Changing a minibinder against a type VI secretion lipoprotein

The starting design is a 64-residue minibinder with three helices, and the model cannot place it on its target with any certainty. That target is a VC_A0113 family type VI secretion lipoprotein from Methylotuvimicrobium, or possibly one domain of it. Every structure and outcome here comes from computation, not measurement.

Target sequence: MHGAYLGLNNQYKIMNKSNRIDLSRLNTQWRILLLSALLLNTTACSTKEEVIAPTPDPTILELKLKAGKLLNPDIEGRASPLVVRIYQFEAIDKFNTSDFFAIYDNDVALLGQDIIFRKELELQPDTNRNLSLESKPEARYLAIFAAFRNLDTAQWKASMKIVPNQTNKVTINFDQYTVTLKTKNAD

Starting binder sequence: SELLREVDRFLAEVMARPSPEWSDEELDEMIARAEGLLEALEAAGIKIPGTLKAQYEWLRRRRA

Predicted starting complex, target first:
Amino acid sequence: MHGAYLGLNNQYKIMNKSNRIDLSRLNTQWRILLLSALLLNTTACSTKEEVIAPTPDPTILELKLKAGKLLNPDIEGRASPLVVRIYQFEAIDKFNTSDFFAIYDNDVALLGQDIIFRKELELQPDTNRNLSLESKPEARYLAIFAAFRNLDTAQWKASMKIVPNQTNKVTINFDQYTVTLKTKNAD
Amino acid sequence: SELLREVDRFLAEVMARPSPEWSDEELDEMIARAEGLLEALEAAGIKIPGTLKAQYEWLRRRRA
């Protein structure tokens, strides 16, 4: 029996006088061996070699906004509410170089190409707010704009780089005239 | 002083409503009000608040 013809035709037994297999003379052990060899060949392709590409960890901002008791005083020294905007930017240069009112009145037109996220809120004196935000991959900078009444003394903006693919824990302090950012070290 | 309270009220009013929502007439009115306050402060010998000056300069740039 030629192995070449047998290899071409698993079910397709070639019946030649010179190549005939007498199945009545084969014992059960040979039939089992042939079936086992065939089964081994048919199962060889079940190995899975897929490389599991790790999904990047999400970028999370855990923001604690802390407003002091003497927040944003009026001319009589009384604390007042503060309008705050939280931005996430791809590029920060325009935000850093723009005037207060240019941002306050015209931020979408001025900064729109850089804005990934924008949220406006009002803080009351002596309050705390917690926000948890998932950042898009394009978000490179966290920036805070605070609409303080007294611009002569105000530090009305602050920013930091966002560390991608991890949780960024940020405390944002608002006092009488100043917004500041404080981050925890990585650990 | 009462004049500085009027300045503070003006600035609070302007900041309560973003200027992109204003008509050209509203913008001109706000500019005129800011100019009136600047003139009154000068006549009274009162230091011009930096916030009022910054707002006025921004309104003028926007209008131009």
């Amino acid at each position: 029996m030629h192995g070449a013809y047998l290899g071409l035709n698993n079910q397709y037994k070639i019946m030649n006088k010179s190549n005939r297999i007498d199945l009545s003379r084969l014992n059960t052990q040979w039939r089992i061996l042939l079936l086992s060899a065939l089964l081994l060949n048919t199962t060889a392709c079940s190995t899975k070699e897929e490389v599991i590409a790790p999904t990047p960890d999400p970028t999370i901002l855990e923001l604690k906004l802390k407003a002091g008791k003497l927040l944003n005083p009026d001319i009589e020294g009384r604390a007042s509410p503060l309008v705050v905007r939280i931005y996430q930017f791809e590029a920060i240069d325009k935000f850093n170089t723009s005037d207060f009112f240019a941002i306050y009145d015209n931020d979408v037109a001025l900064l729109g190409q850089d804005i990934i996220f924008r949220k406006e809120l009002e803080l009351q004196p002596d309050t705390n707010r917690n926000l948890s935000l998932e950042s898009k991959p394009e978000a490179r900078y966290l920036a805070i704009f605070a609409a303080f009444r007294n611009l002569d003394t105000a530090q009305w903006k602050a920013s930091m780089k966002i560390v991608p693919n991890q949780t960024n824990k940020v405390t944002i302090n608002f006092d009488q005239y100043t917004v500041t950012l404080k981050t925890k070290n990585a650990d | 002083s009462e004049l500085l309270r009027e300045v503070d009220r003006f600035l609070a009013e302007v900041m309560a409503r973003p200027s992109p929502e204003w008509s050209d007439e509203e913008l001109d009115e706000m500019i005129a009000r800011a100019e009136g306050l600047l003139e009154a402060l000068e006549a009274a010998g009162i230091k011009i608040p930096g916030t009022l000056k910054a707002q006025y300069e921004w309104l003028r740039r926007r209008r131009a």

Each mutant is made from, and compared with, the best design so far, called the current lead. Residues belong to the binder unless identified as the target's.

What does Thr51Val/Arg61Gln do to the starting design? Predicted binding is reduced. Both changes lie in the third helix, one swapping a hydroxyl for a methyl group and the other removing a positive charge. Neither design has a dependable position on the target, so contacts cannot explain the drop.

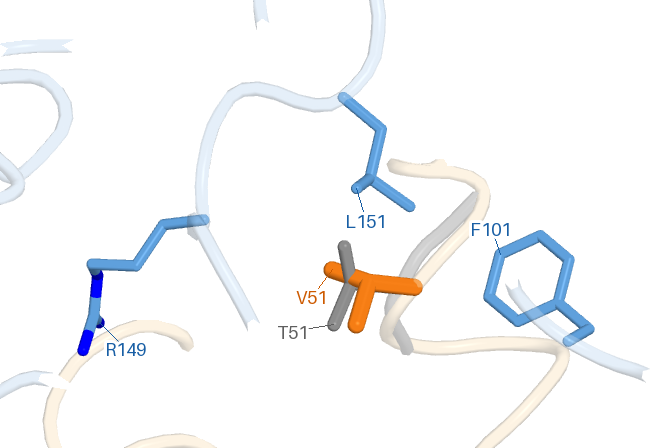
Thr51Val with the old binder laid onto the new pose, showing the old side chain in gray, the new one in orange and target Phe101, Arg149 and Leu151 in blue. Only one of the repeated predictions is pictured each time, with dashes for its possible hydrogen bonds; a bond that most other predictions lack is treated as absent in the text.

How does Gln55Asn fare? It underperforms in silico. This third-helix side chain keeps its amide but becomes one carbon shorter. The binder's placement is uncertain with either residue, so no particular interaction can be blamed.

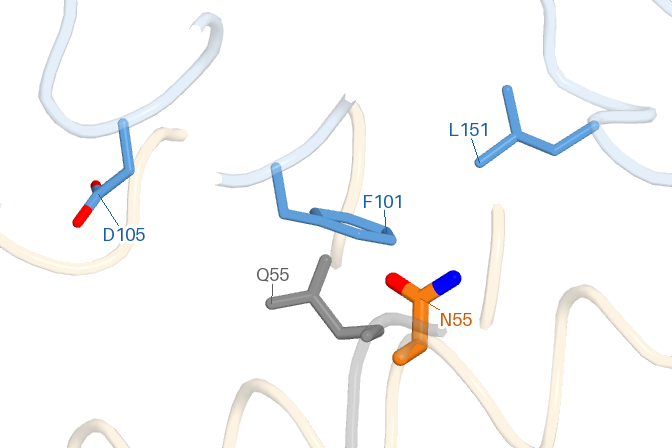
Gln55Asn, with target Phe101, Asp105 and Leu151.

What about Thr51Ile? This mutant is less likely to bind, by the model, and again has no reliable pose. Like valine, isoleucine keeps threonine's branched shape but lacks its hydroxyl. Polarity may be useful at this third-helix position, though there are no trustworthy contacts to confirm it.

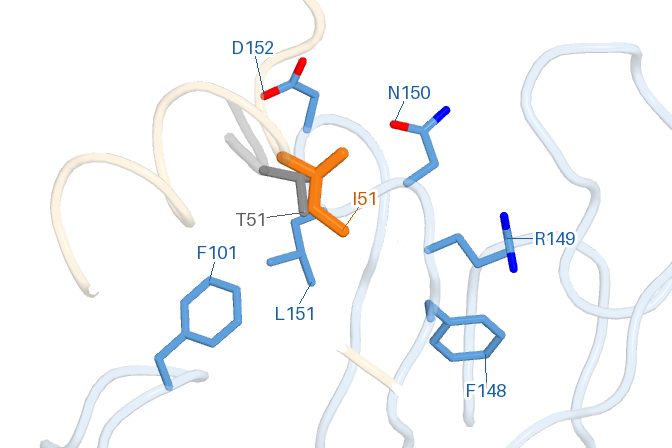
Thr51Ile, with target residues including Phe101, Arg149, Leu151 and Asp152.

What happens with Pro49Val? The change is predicted to destabilize the complex. Pro49 sits in the loop before the third helix, where its ring restricts the backbone more than valine would. With both poses uncertain, the cause stays open, and the starting design remains the current lead.

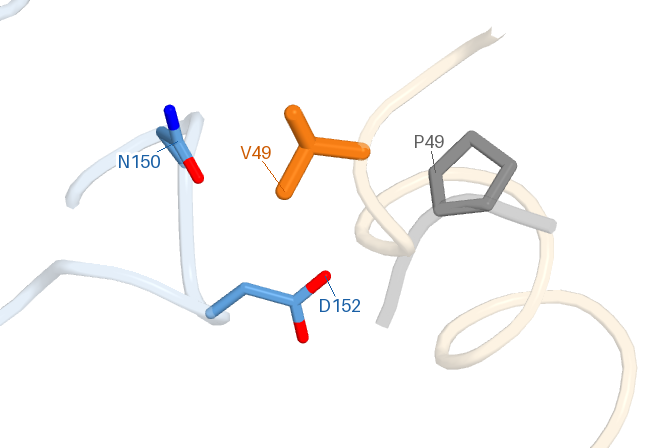
Pro49Val, with target Asn150 and Asp152.

How does the model respond to Ser1Asn/Trp58Arg? Predicted binding is improved, and the binder now takes up a well-defined position. Arg58, in the third helix, lies against target Phe101 and Tyr104 and forms a salt bridge with target Asp105. Arginine suits such a patch, since its long stem can rest on aromatic rings while its charged tip meets an acid. Asn1, at the start of the chain, has no consistent contact with the target. Arg58 is thus the likelier contributor, although the pair is not separated. Both changes are carried forward.

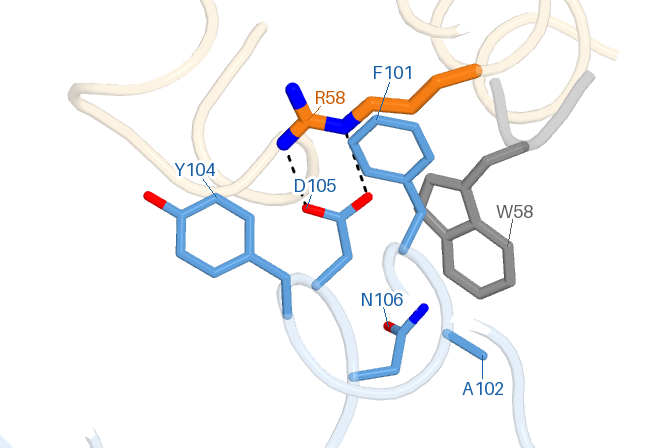
Trp58Arg, with target Phe101, Ala102, Tyr104, Asp105 and Asn106.

What follows from Met15Trp/Gly50Ala? The mutant underperforms in silico, and its placement becomes uncertain. In the current lead, Met15 of the first helix nestles against target Phe100, Tyr104 and Ala147, with a backbone hydrogen bond to that tyrosine. Gly50, in the third helix, makes a backbone hydrogen bond to target Asp152. Both replacements add bulk where the proteins meet closely, so either could be responsible.

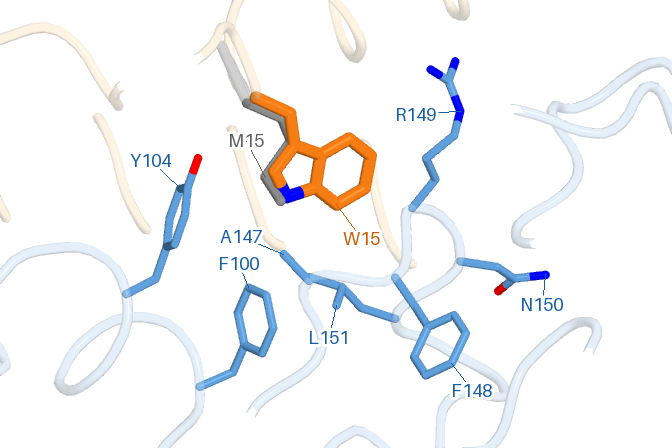
Met15Trp with the variant laid onto the earlier design's pose, showing target residues including Phe100, Tyr104, Ala147 and Arg149.

What is the effect of Leu4Thr/Gln55Met? Predicted binding is sharply reduced, and the model no longer settles on a pose. Leu4, in the first helix, had just brushed target Ile75, while Gln55 had rested on target Phe101. Threonine offers less hydrophobic surface and is less favorable in a helix, and methionine replaces an amide with a long nonpolar chain. Their shares of the loss cannot be told apart.

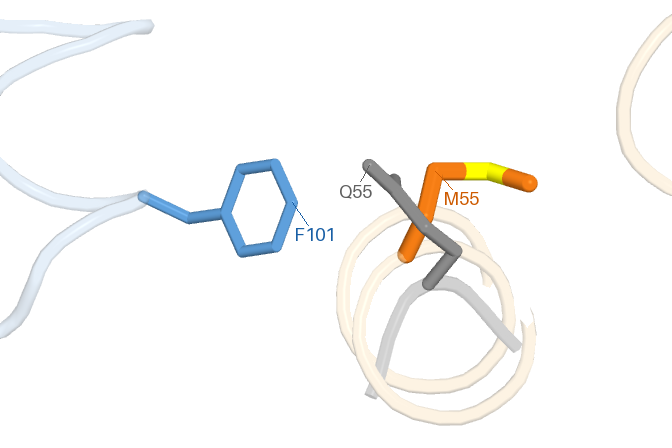
Gln55Met, with target Phe101.

Where does Gly36Ala leave the design? It is predicted to stabilize the complex and joins the current lead. Position 36, in the second helix, makes no lasting contact with the target as either residue. Elsewhere, Asp8 gains a hydrogen bond to the backbone of target Glu76, and Thr51 comes to lie against target Leu151. Alanine favors a helix much more than glycine does, so a firmer fold may be presenting the binding face better.

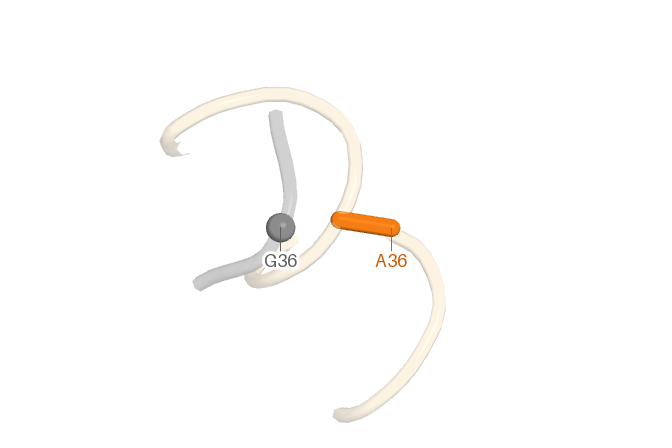
Gly36Ala, with no target residue close enough to be drawn.

What does Gly50Ala do by itself? The mutant is far less likely to bind, by the model. Gly50 hydrogen-bonds through its backbone to target Asp152, whereas with alanine the whole pose becomes unreliable. This close approach may leave no room for even a methyl group, or may need a backbone shape that favors glycine. The swap that helps at position 36 therefore does not transfer to position 50.

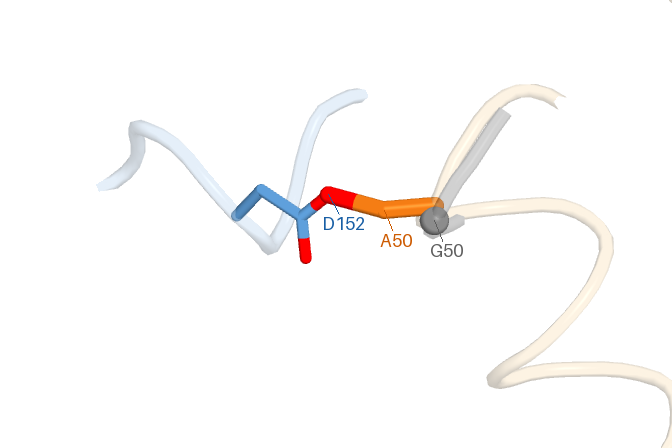
Gly50Ala, with target Asp152.

How does Gln55Tyr compare with the current lead? It underperforms by a wide margin in silico. Glutamine touches target Phe101, and tyrosine reaches target Tyr104 as well. Ala54 also meets target Phe101, and Met15 meets target Arg149. However, Met15 loses target Phe100, and Ser19 loses its backbone hydrogen bond to target Asp105. The large ring appears to make its own contacts at the cost of shifting the binder off others.

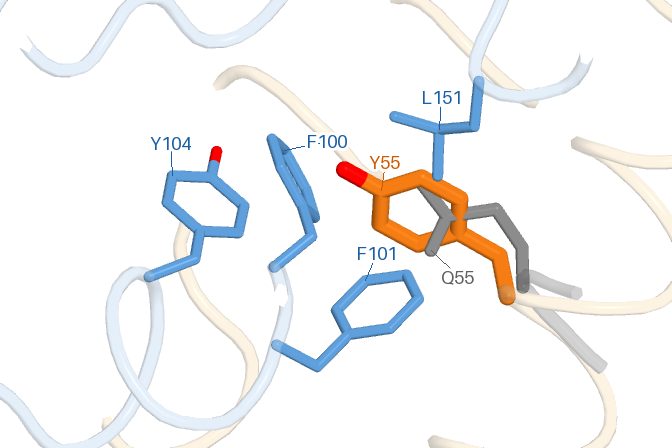
Gln55Tyr, with target Phe100, Phe101, Tyr104 and Leu151.

What comes of Lys47Pro/Arg58Trp? The pair is predicted to destabilize the complex greatly. Loop position 47 has no regular target contact before or after. The restored Trp58 spreads over target Phe101, Ala102, Asp105 and Asn106 and hydrogen-bonds to that aspartate, but arginine's salt bridge and its contact with target Tyr104 are gone.

Ala54 gains contact with target Phe101, and Arg61 forms a salt bridge with target Asp99. In the first helix, though, Val7 leaves target Ile75, while Asp8 loses both its contact with target Asp74 and its hydrogen bond to the backbone of target Ile75. The binder seems to tip away from that loop, which could reflect the tryptophan, the proline or both.

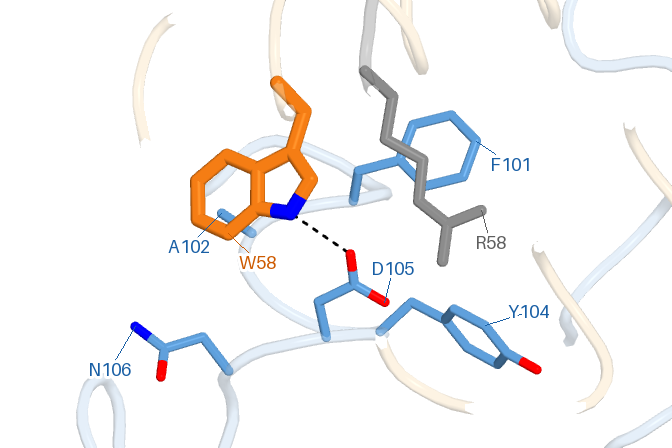
Arg58Trp, with target Phe101, Ala102, Tyr104, Asp105 and Asn106.

And Arg17Asn/Arg58Asp? Predicted binding is greatly reduced, with no dependable pose left. Arg17, in the loop after the first helix, had only grazed target Tyr104. Arg58 had lain against target Phe101 and Tyr104 and paired with target Asp105. An aspartate there is short and would face a like charge, which is a plausible cause, but the change at position 17 may matter too.

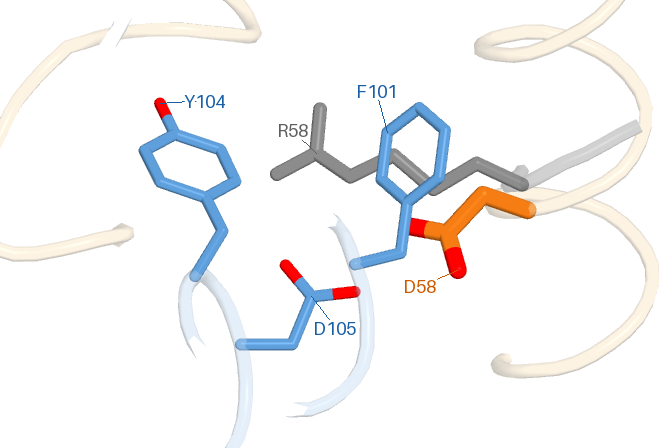
Arg58Asp, with target Phe101, Tyr104 and Asp105.

How does Gln55Asn behave in the current lead? Here it outperforms in silico and is kept. Glutamine presses against target Phe101, while the shorter asparagine touches it only lightly, so added contact does not explain the gain. A compact residue may let the surrounding interface settle, consistent with the poor results for tyrosine and the methionine-containing pair. The same change was unfavorable in the starting design, which lacked Asn1, Ala36 and Arg58 and had no defined pose, so its value depends on the rest of the binder.

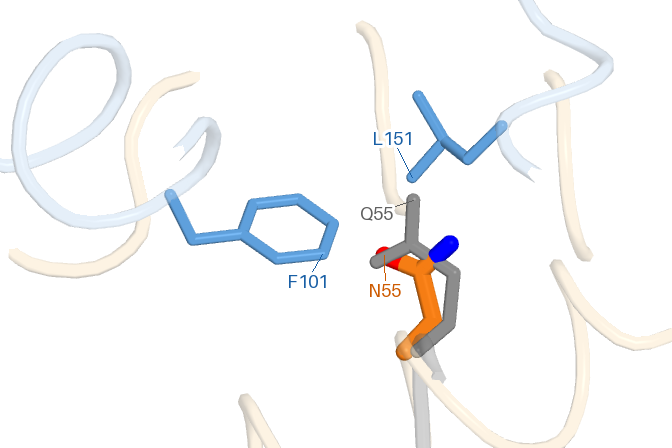
Gln55Asn, with target Phe101 and Leu151.

What does the model make of Met30Phe/Lys53Thr? The mutant is more likely to bind, by the model, and becomes the current lead. Neither position 30 in the second helix nor position 53 in the third engages the target consistently, before or after. Yet Ser19 now rests against target Asp105, and Asn55 sits more fully on target Phe101. The changes may adjust how the helices fit together, but neither can be credited alone.

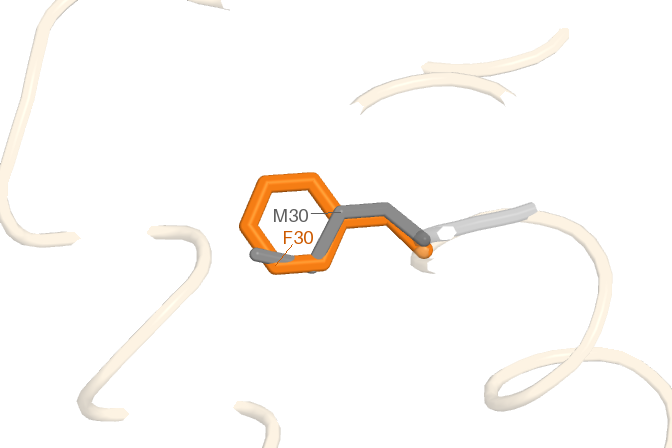
Met30Phe, with no target residue near enough to be shown.

What is the result of Arg5Gln/Met15Phe? Predicted binding is much reduced, and the binder's position becomes doubtful. Both changes affect first-helix contacts. Arg5 had lain against target Glu76 and formed a salt bridge with it, which neutral glutamine cannot do. Met15 had fitted against target Phe100 and Arg149, with its backbone bonded to target Tyr104. A rigid ring may fit there less well than flexible methionine, though neither aromatic replacement is tested alone.

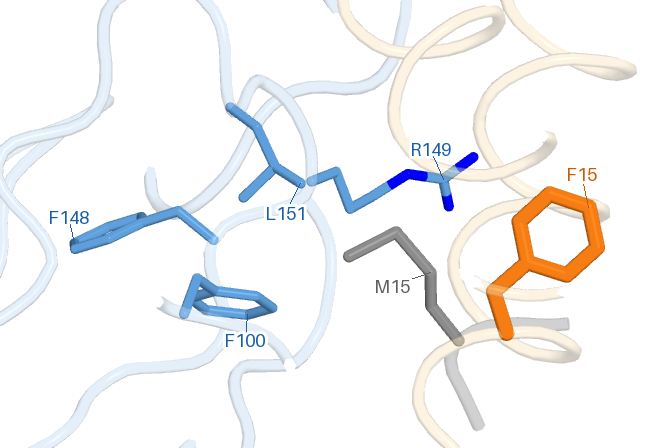
Met15Phe with the variant laid onto the earlier design's pose, showing target Phe100, Phe148, Arg149 and Leu151.

How does Ala16Leu turn out? It is predicted to destabilize the complex. Ala16, at the end of the first helix, only skims target Tyr104, whereas Leu16 makes a backbone hydrogen bond to it. Meanwhile Met15 trades target Arg149 for target Phe101, and Thr51 moves against that arginine. The larger side chain may nudge its neighbor out of a better seat, outweighing the new bond.

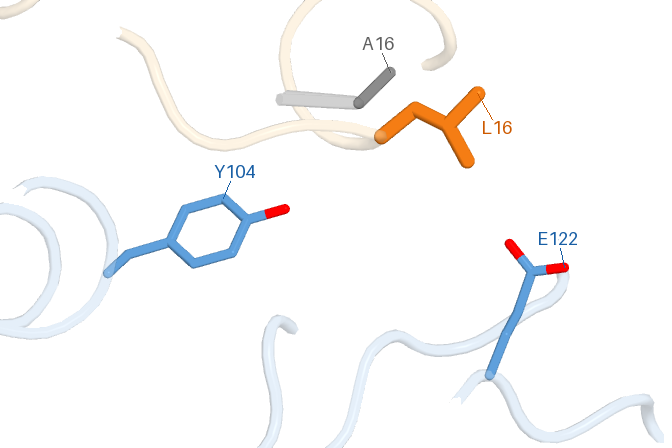
Ala16Leu, with target Tyr104 and Glu122.

What happens with Arg17Asn/Lys47Ser? The mutant heavily underperforms in silico and cannot be placed reliably. Arg17 had only a glancing contact with target Tyr104, and Lys47 had no persistent one, so direct contacts do not account for the loss. Both loop changes remove a positive charge, which might alter loop shape or attraction to the target's acidic residues. The result also cautions against blaming Asp58 alone for the earlier Arg17Asn/Arg58Asp outcome.

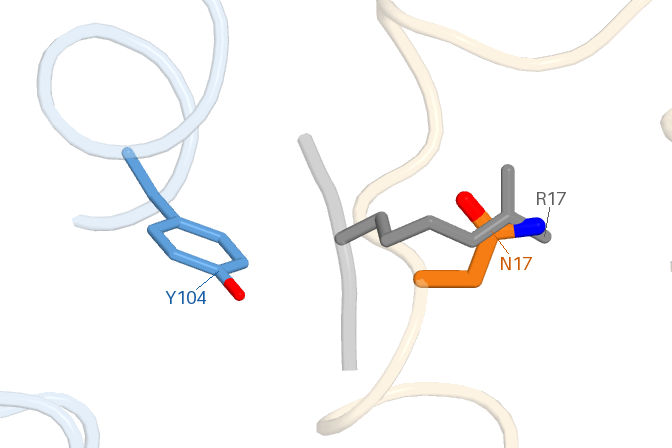
Arg17Asn with the variant laid onto the earlier design's pose, showing target Tyr104.

The best design overall carries Ser1Asn/Met30Phe/Gly36Ala/Lys53Thr/Gln55Asn/Trp58Arg. Its predicted binding is greatly improved over the start, and its interface is modelled with confidence.

Final binder sequence: NELLREVDRFLAEVMARPSPEWSDEELDEFIARAEALLEALEAAGIKIPGTLTANYERLRRRRA

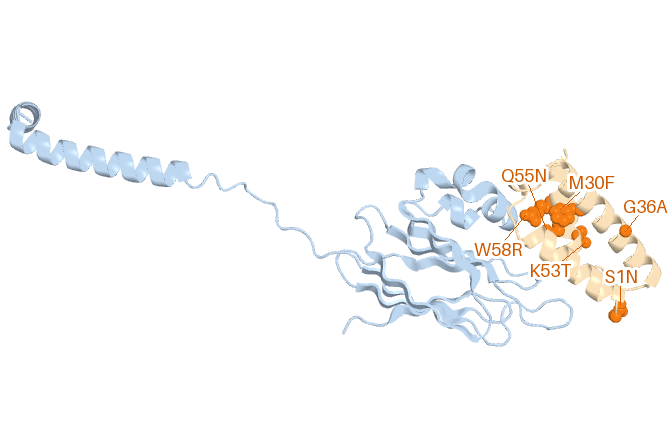
The whole final complex, with the target in pale blue, the binder in pale orange and side chains that differ from the start as orange spheres.

What, then, does this target want from a binder? At the helical patch formed by target Phe100, Phe101, Tyr104 and Asp105, the predictions favor a long, positive arginine at binder position 58, a compact asparagine at 55, a flexible methionine at 15 and a small alanine at 16. Pro18 rests on target Tyr104, while Ser19 hydrogen-bonds to target Asp105 and Pro20 lies against it.

At the target loop from Asp74 to Glu76, the modelled interface uses nonpolar Leu4, Val7 and Pro49 around target Ile75, and positive Arg5 opposite target Glu76. Asp8, despite lying near the loop's acids, hydrogen-bonds to its backbone and forms a salt bridge with target Arg149. Along the target loop from Arg149 to Asp152, the predictions favor glycine at 50 for its close backbone bond, and threonine at 51, which hydrogen-bonds to the backbone of target Arg149 and Leu151. Several of these residues are never varied, or are varied only in pairs, so their roles rest mainly on the modelled structure.

Away from the interface, the predictions favor alanine at 36 and the Phe30/Thr53 pair. They disfavor added bulk at 16, 50 and 55, as well as the combinations that put a ring at 15 or remove positive charge from 5, 17, 47 or 58. A larger side chain that gains contacts locally is best avoided when it costs the binder its fit elsewhere.